Designing a nanobody against a clostridial colicin D immunity protein domain

This largely helical site mixes aromatic and aliphatic side chains with acidic ones. A binder faces the problem of covering the nonpolar surface while leaving the nearby charges either paired or in water.

The target is a colicin D immunity protein domain-containing protein from Clostridia, possibly a single domain of it: MDGIKFKKEILNQIRRYLKGEITKEEYYDIAEPFYSEYADCCNDEIFKNKFFETVVNACIYYIDEPGLTPEIKEKEFYKELNYAYKELEKLK

The starting nanobody is: QLQLVESGGGLVQAGGSLRLSCTASGRAAFMGWFRQGPGKEREFVARINYGGTKTYYADSVKGRFTISRDNAKNTLYLQMNSLKSEDTAVYYCAATNRFRGHFDEAIDSWGKGTRVTVSS

The two are predicted to dock like this:
Amino acid sequence: MDGIKFKKEILNQIRRYLKGEITKEEYYDIAEPFYSEYADCCNDEIFKNKFFETVVNACIYYIDEPGLTPEIKEKEFYKELNYAYKELEKLK
Amino acid sequence: QLQLVESGGGLVQAGGSLRLSCTASGRAAFMGWFRQGPGKEREFVARINYGGTKTYYADSVKGRFTISRDNAKNTLYLQMNSLKSEDTAVYYCAATNRFRGHFDEAIDSWGKGTRVTVSS
Repeated sequence: MDGIKFKKEILNQIRRYLKGEITKEEYYDIAEPFYSEYADCCNDEIFKNKFFETVVNACIYYIDEPGLTPEIKEKEFYKELNYAYKELEKLK
Repeated sequence: QLQLVESGGGLVQAGGSLRLSCTASGRAAFMGWFRQGPGKEREFVARINYGGTKTYYADSVKGRFTISRDNAKNTLYLQMNSLKSEDTAVYYCAATNRFRGHFDEAIDSWGKGTRVTVSS
């Protein structure tokens, strides 16, 4: 795994969620282990910081947050990952 | 996991201010502060997300304490104003690299603590 392949796979996982190929929960189950295993293969700190600002933040607040309804969680998670995809695409 | 090193603790008079720092060895998704007073259980103080846009405080410190972070330095801060004797405790930095779960359940790294003593 090199840094170019790492960034491509990060974007691919987000796209699969946005296209409805996987659920919000399935995205998390794929993304967390992938990032944890391979992030050190990538030296692009700007890309990784943006991923944390967008995707990781969305995972924290819109998957398990008990103060939000399921409908709000789904809507906000989609919005955040759509934004994340656009921003990360610029940084690839 | 992450190494967390706190600093900035000390002795301060009631009504005074103190700023704590915690330097992490790497990127942490979620960071926060806990404290343990004499004879008490460790309690939550404050937490902050990676982007710094979401903060949460224990009721006992709201309006007096401010949490912030500088991701370029991997450093977490706690500005403590209007200190009271009840704020006397060892303050612990806490962090997680997990993307999911409640902060208390997801903590995987703890600092060794820095002592704050507030005198009357």

The structures here are computed, so every effect on binding is a prediction rather than a measurement. Residues are numbered sequentially along each chain, without an antibody numbering scheme. Each trial mutates the working design, meaning the best nanobody so far.

Problem 1. Binder Y50 lies against target N49, F52 and E53, hydrogen-bonding to the asparagine, while binder H102 touches target P66. What does Y50W+H102F do?

Solution. Predicted affinity is lower, so the starting design stays. The variant has no reliable placement on the target, leaving its contacts unknown and neither mutation singled out.

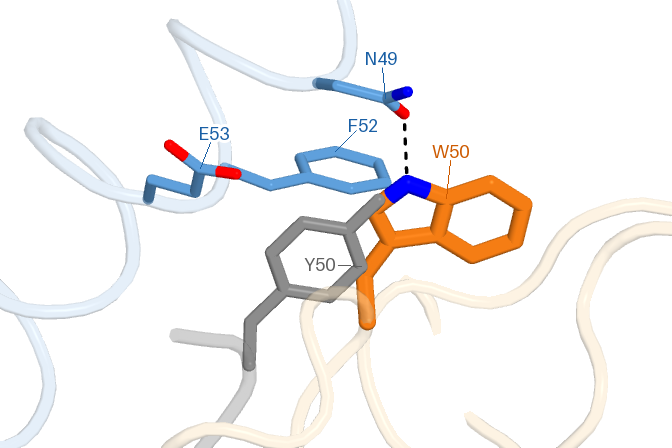
Y50W is shown near target N49, F52 and E53, with the old side chain gray, the new one orange and target residues blue. In every panel, a dashed line is a polar contact in that particular model; the text follows the consensus of the predictions, so the two can differ.

Problem 2. Binder A29 rests on target F52, and binder N49 hydrogen-bonds to target N57. How does A29L+N49G fare?

Solution. It is a poorer predicted binder and is dropped. Its position is uncertain, but leucine may crowd the interface, and glycine cannot make the side-chain hydrogen bond.

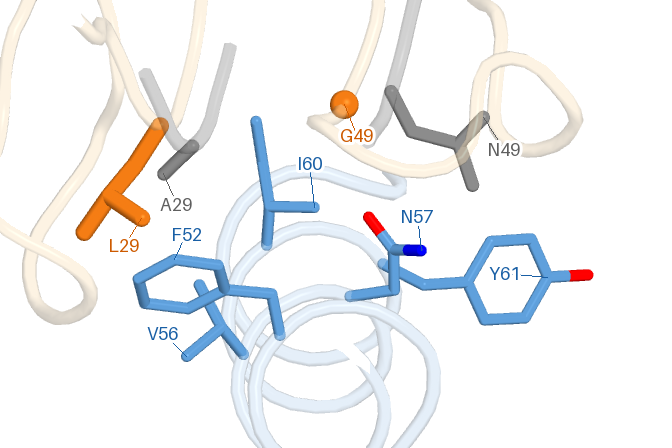
A29L+N49G is shown with target F52, V56, N57 and I60.

Problem 3. Binder F99 contacts target Y28, E32, Y35, F51 and V56, with a backbone hydrogen bond to I60. Binder A29 and H102 meet target F52 and P66 respectively, while binder E105 has no lasting partner. What follows from A29L+F99L+H102F+E105R?

Solution. The variant scores below the working design and is set aside. No clear binding mode emerges. Leucine may cover less surface than the ring at binder position 99, though any of these mutations could contribute.

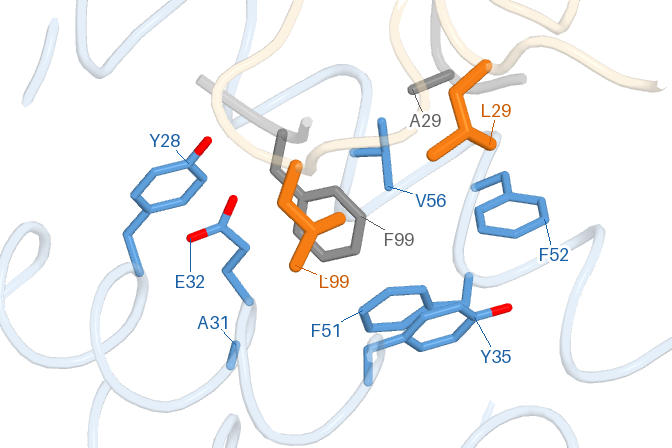
F99L+A29L is shown with target Y28, E32, Y35, F52 and V56.

Problem 4. With binder A29 against target F52 and binder H102 against target P66, what does A29Y+H102L change?

Solution. It brings a predicted loss and is not kept. The modeled complex is unreliable, but tyrosine may be too large for the space alanine occupies.

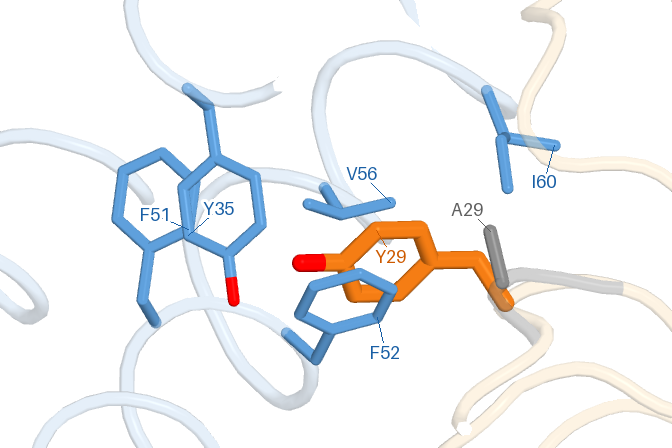
A29Y is overlaid on the earlier pose near target Y35, F52 and V56.

Problem 5. Binder R100 lies along target Y28, I63 and D64 and forms salt bridges with D29 and D64. Binder A29 and Y50 both touch target F52, and binder F99 reaches target Y28 and V56. What happens with A29W+Y50F+F99V+R100M?

Solution. Predicted affinity falls, and the working design stands. No dependable contacts can be read. Methionine cannot form salt bridges and valine is much smaller than phenylalanine, either of which could matter.

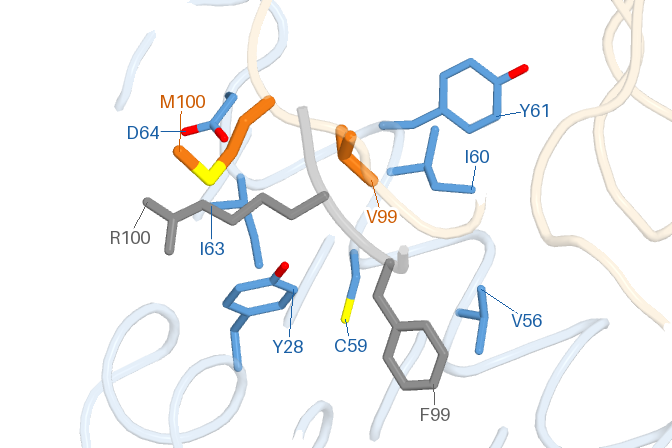
F99V+R100M is overlaid on the earlier pose near target Y28, V56, I63 and D64.

Problem 6. Binder F30 contacts target I60, binder N49 hydrogen-bonds to target N57, binder R98 grazes target E32, and binder H102 meets target P66. What does F30Y+N49G+R98S+H102F do?

Solution. It gives a far better predicted binder, which becomes the working design. Binder Y30 keeps the contact with target I60, which binder G49 just reaches. Binder S98 still grazes target E32, and binder F102 has no steady partner.

Elsewhere, binder K54 gains a salt bridge to target D64, binder R100 gains one to target E25, and binder R27 settles against target N49. Binder Y50 loses its hydrogen bond, and binder F99 leaves target Y35. The smaller residues at binder positions 49 and 98 may let the loops sit better, but no mutation can be credited alone.

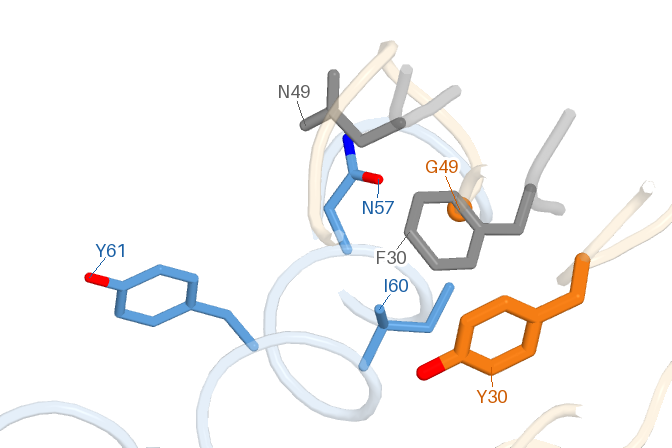
F30Y+N49G is shown with target N57, I60 and Y61.

Problem 7. Binder A29 now lightly touches target F52, V56 and I60, while binder S98 brushes target E32. How does A29P+S98V compare?

Solution. It scores far below the working design and is discarded. Its placement is unresolved. Proline and branched valine both restrict the backbone, which may distort the loops.

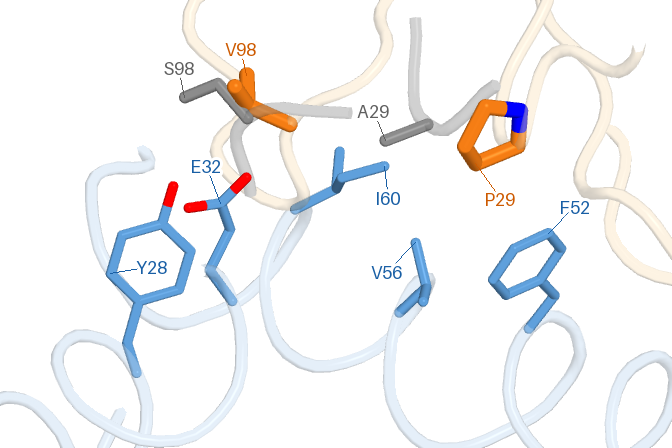
A29P+S98V is shown with target E32, F52, V56 and I60.

Problem 8. Binder Y30 rests on target I60, and binder G51 and S98 skim target N57 and E32 respectively. Binder R100 pairs with target E25 and D29 and contacts Y28 and I63. What follows from Y30R+G51A+S98G+R100Y?

Solution. The predicted loss is large, so nothing carries forward. There is no trustworthy pose, but putting a charge beside nonpolar target I60 and removing one near the acids are both plausible costs.

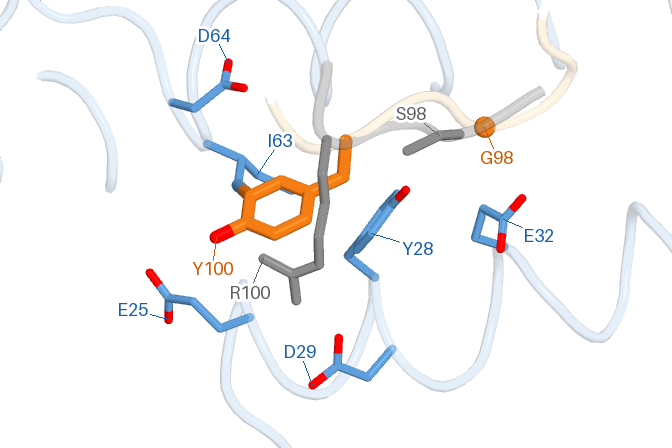
R100Y+S98G is shown with target E25, Y28, D29 and E32.

Problem 9. Binder A29 makes glancing contact with target F52, V56 and I60, as binder S98 does with target E32. What does A29L+S98L do?

Solution. Predicted affinity is much lower, and the pair is dropped. The variant finds no definite position. A light contact need not mean spare room, and either leucine may be too bulky.

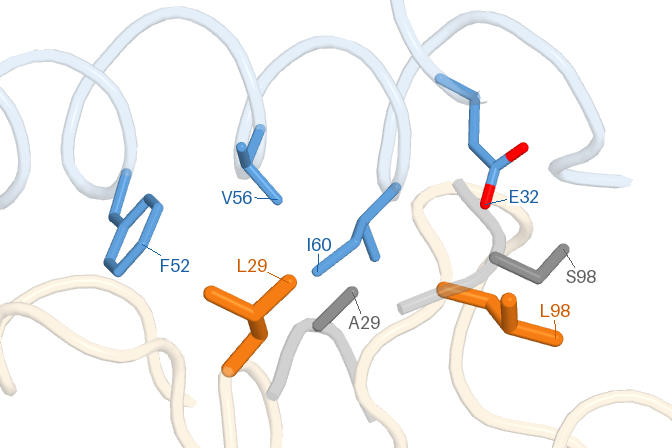
A29L+S98L is shown with target E32, F52, V56 and I60.

Problem 10. Binder K54 lies across target I60 and Y61 and forms salt bridges with D64 and E65. Binder S98 brushes target E32, while binder E105 and I107 have no stable target contact. How does K54Y+S98T+E105Q+I107G fare?

Solution. This is a far poorer predicted binder and is not retained. Its interface is uncertain, though losing lysine's charge beside the acids is a likely contributor.

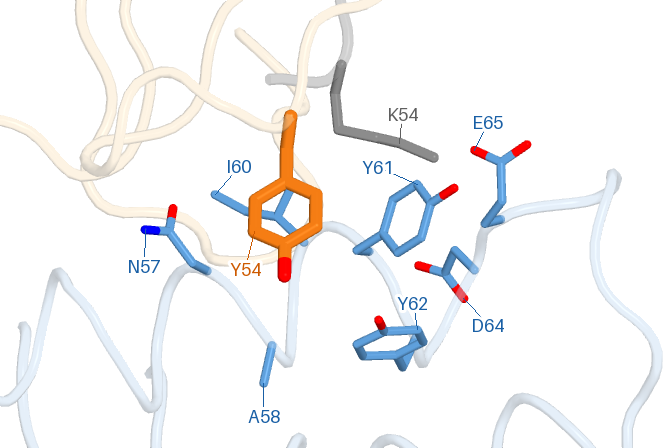
K54Y is shown with target I60, Y61, D64 and E65.

Problem 11. Binder Y30 covers target I60, and binder Y50 leans on target F52 and E53. What happens with Y30D+Y50F?

Solution. A large predicted loss leaves the working design in place. The new contacts cannot be assigned. Aspartate seems a poor match for an isoleucine surface, but the missing hydroxyl at binder position 50 may also count.

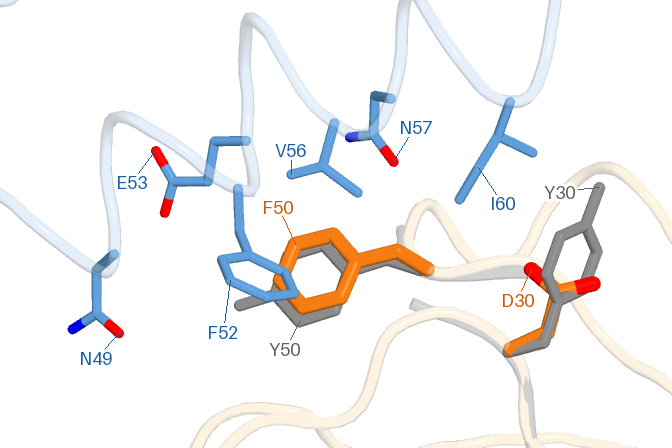
Y50F+Y30D is overlaid on the earlier pose near target F52, E53 and I60.

Problem 12. Binder K54 pairs with target D64 and E65, and binder F99 sits among target Y28, A31, E32, V56 and C59. Binder N97 skims target E32, S36 and F52, while binder T96 has no regular partner. What does K54Y+T96S+N97Q+F99L do?

Solution. It scores far below the working design and is rejected. Binder Y54 still touches target I60 and Y61 but has no salt bridges, and binder L99 keeps target E32, V56 and C59 but loses Y28 and A31. Binder Q97 only grazes the target, binder S96 stays unengaged, and binder R100 loses its bridge to target E25. Reduced charge pairing and packing probably share responsibility.

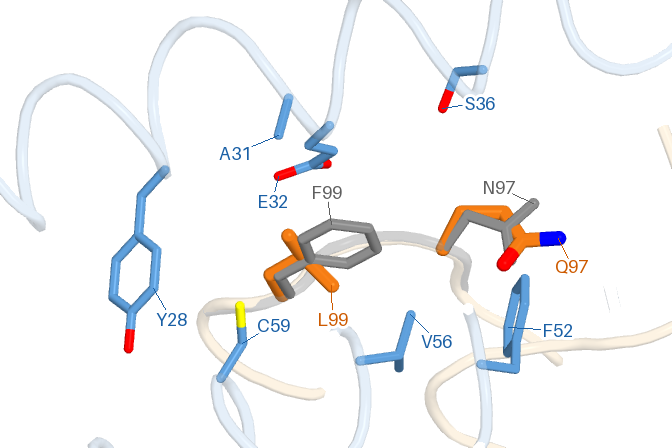
F99L+N97Q is shown with target Y28, A31, E32, F52 and V56.

Problem 13. Binder R27 forms a salt bridge with target E45, hydrogen-bonds to its backbone and to target N49, and lies along target K48 and F52. Binder R100 pairs with target E25 and D29, while binder G51 and N97 touch the target only lightly. What follows from R27N+G51H+N97H+R100Y?

Solution. Predicted affinity drops sharply, and the variant is set aside. It has no convincing pose. Removing both arginines may cost charge pairing in separate parts of the site.

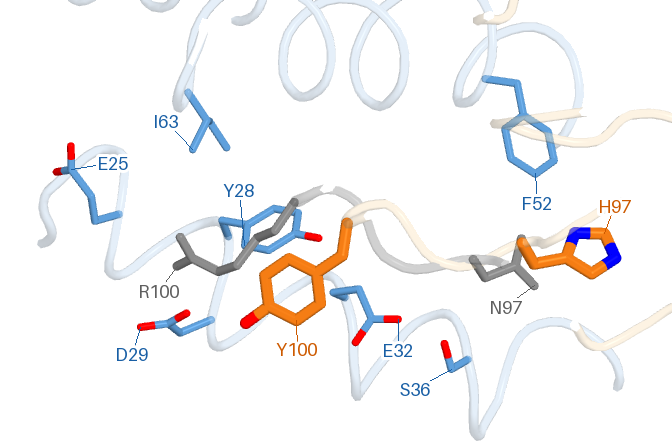
R100Y+N97H is shown with target E25, D29, E32 and S36.

Problem 14. Binder A29 grazes target F52, V56 and I60, binder Y30 contacts target I60, and binder K54 bridges to target D64 and E65. Binder D108 has no steady target contact. How does A29L+Y30N+K54Y+D108L compare?

Solution. It is a much poorer predicted binder and goes no further. With its placement unknown, the suspects include bulk at binder position 29, the lost ring at 30 and the lost charge at 54.

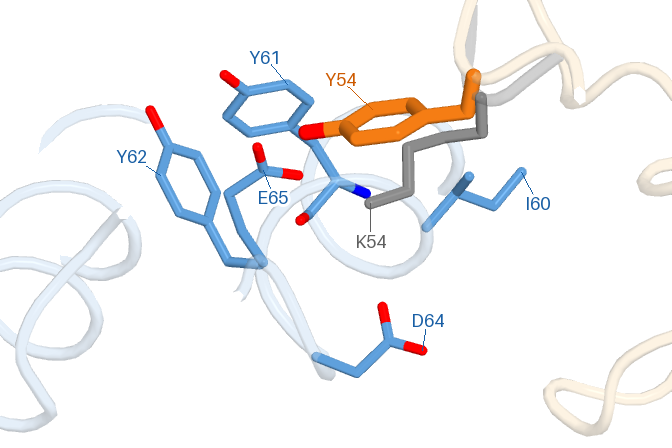
K54Y is overlaid on the earlier pose near target Y61, D64 and E65.

Problem 15. Binder Y30 rests on target I60, which binder T53 just reaches. Binder G51 brushes target N57, and binder R100 pairs with target E25 and D29. What does Y30F+G51A+T53V+R100Y do?

Solution. The result is a large predicted loss, and nothing is kept. No reliable complex is available to explain it. Every trial replacing binder R100 has lost ground, though always alongside other mutations.

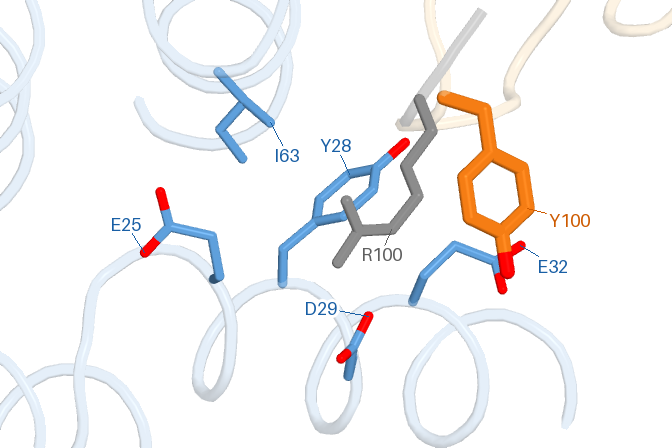
R100Y is shown with target E25, Y28, D29 and I63.

Problem 16. Binder Y50 contacts target F52 and E53, while binder I107 has no lasting target contact. What happens with Y50W+I107S?

Solution. Predicted affinity is higher, and both mutations enter the working design. Binder W50 rests on target F52, binder S107 remains unengaged, and binder R100 loses its contact with target Y28 and its bridge to D29. These contacts do not explain the gain. The broader ring may suit target F52, or serine may alter its loop. Y50W is also part of the loss in trial 1, so any benefit may depend on the surrounding sequence.

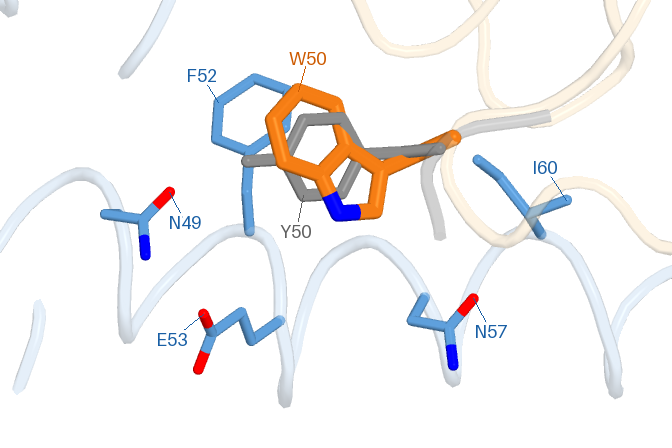
Y50W is shown with target N49, F52, E53 and N57.

Problem 17. Binder Y30 and W50 cover target I60 and F52 respectively, and binder S98 skims target E32. Binder F99 contacts target Y28, E32, V56 and C59, and its backbone hydrogen-bonds to E32. How does Y30L+W50S+S98E+F99Y fare?

Solution. It scores far below the working design and is dropped. Its binding mode is unclear. Lost aromatic surface, a new acid near target E32 and a hydroxyl in a largely nonpolar spot could each contribute.

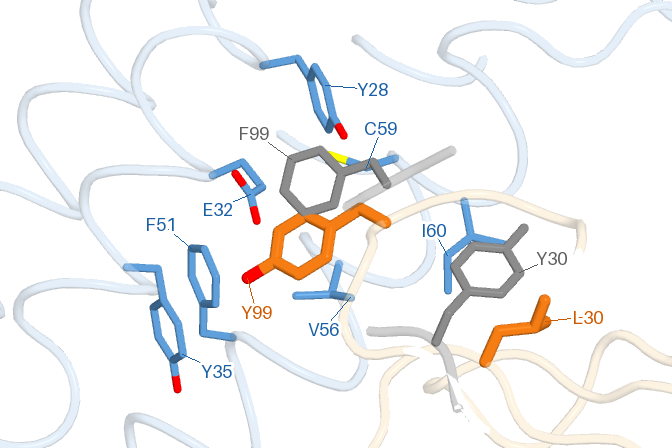
F99Y+Y30L is shown with target Y28, E32, V56 and I60.

The best design overall comes from trial 16. It carries F30Y+N49G+Y50W+R98S+H102F+I107S, has a confidently modeled interface and is a far better predicted binder than the start.

Its sequence is: QLQLVESGGGLVQAGGSLRLSCTASGRAAYMGWFRQGPGKEREFVARIGWGGTKTYYADSVKGRFTISRDNAKNTLYLQMNSLKSEDTAVYYCAATNSFRGFFDEASDSWGKGTRVTVSS

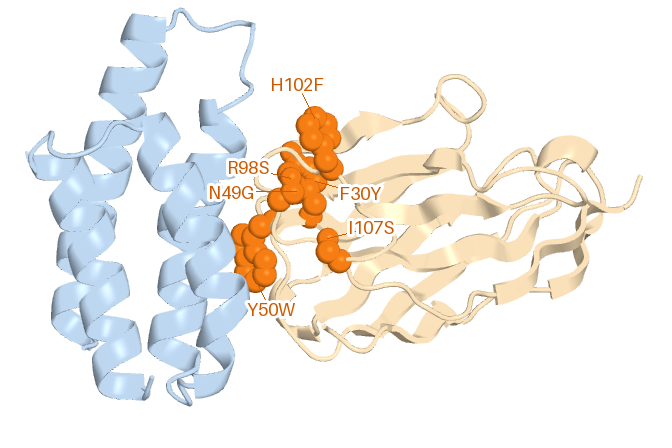
The final complex is shown with the target pale blue, the binder pale orange and side chains that differ from the start as orange spheres.

Against this target, the predictions favor aromatic packing supported by positive charges. Binder Y30 covers target I60, binder W50 covers target F52, and binder F99 sits among target Y28, E32, V56 and C59. Long basic side chains supply both packing and charge pairing, with binder R27 reaching target E45 and binder K54 reaching target E65. Arginine also appears favored at binder position 100, although its final contact is packing against target I63.

The predictions also favor small residues at binder positions 29, 49, 51 and 98, with the backbone of G51 hydrogen-bonding to target N57. They disfavor enlarging binder A29, putting a charge at position 30, or replacing F99 or those basic residues. Because every trial combines mutations, each preference is an inference from the overall pattern.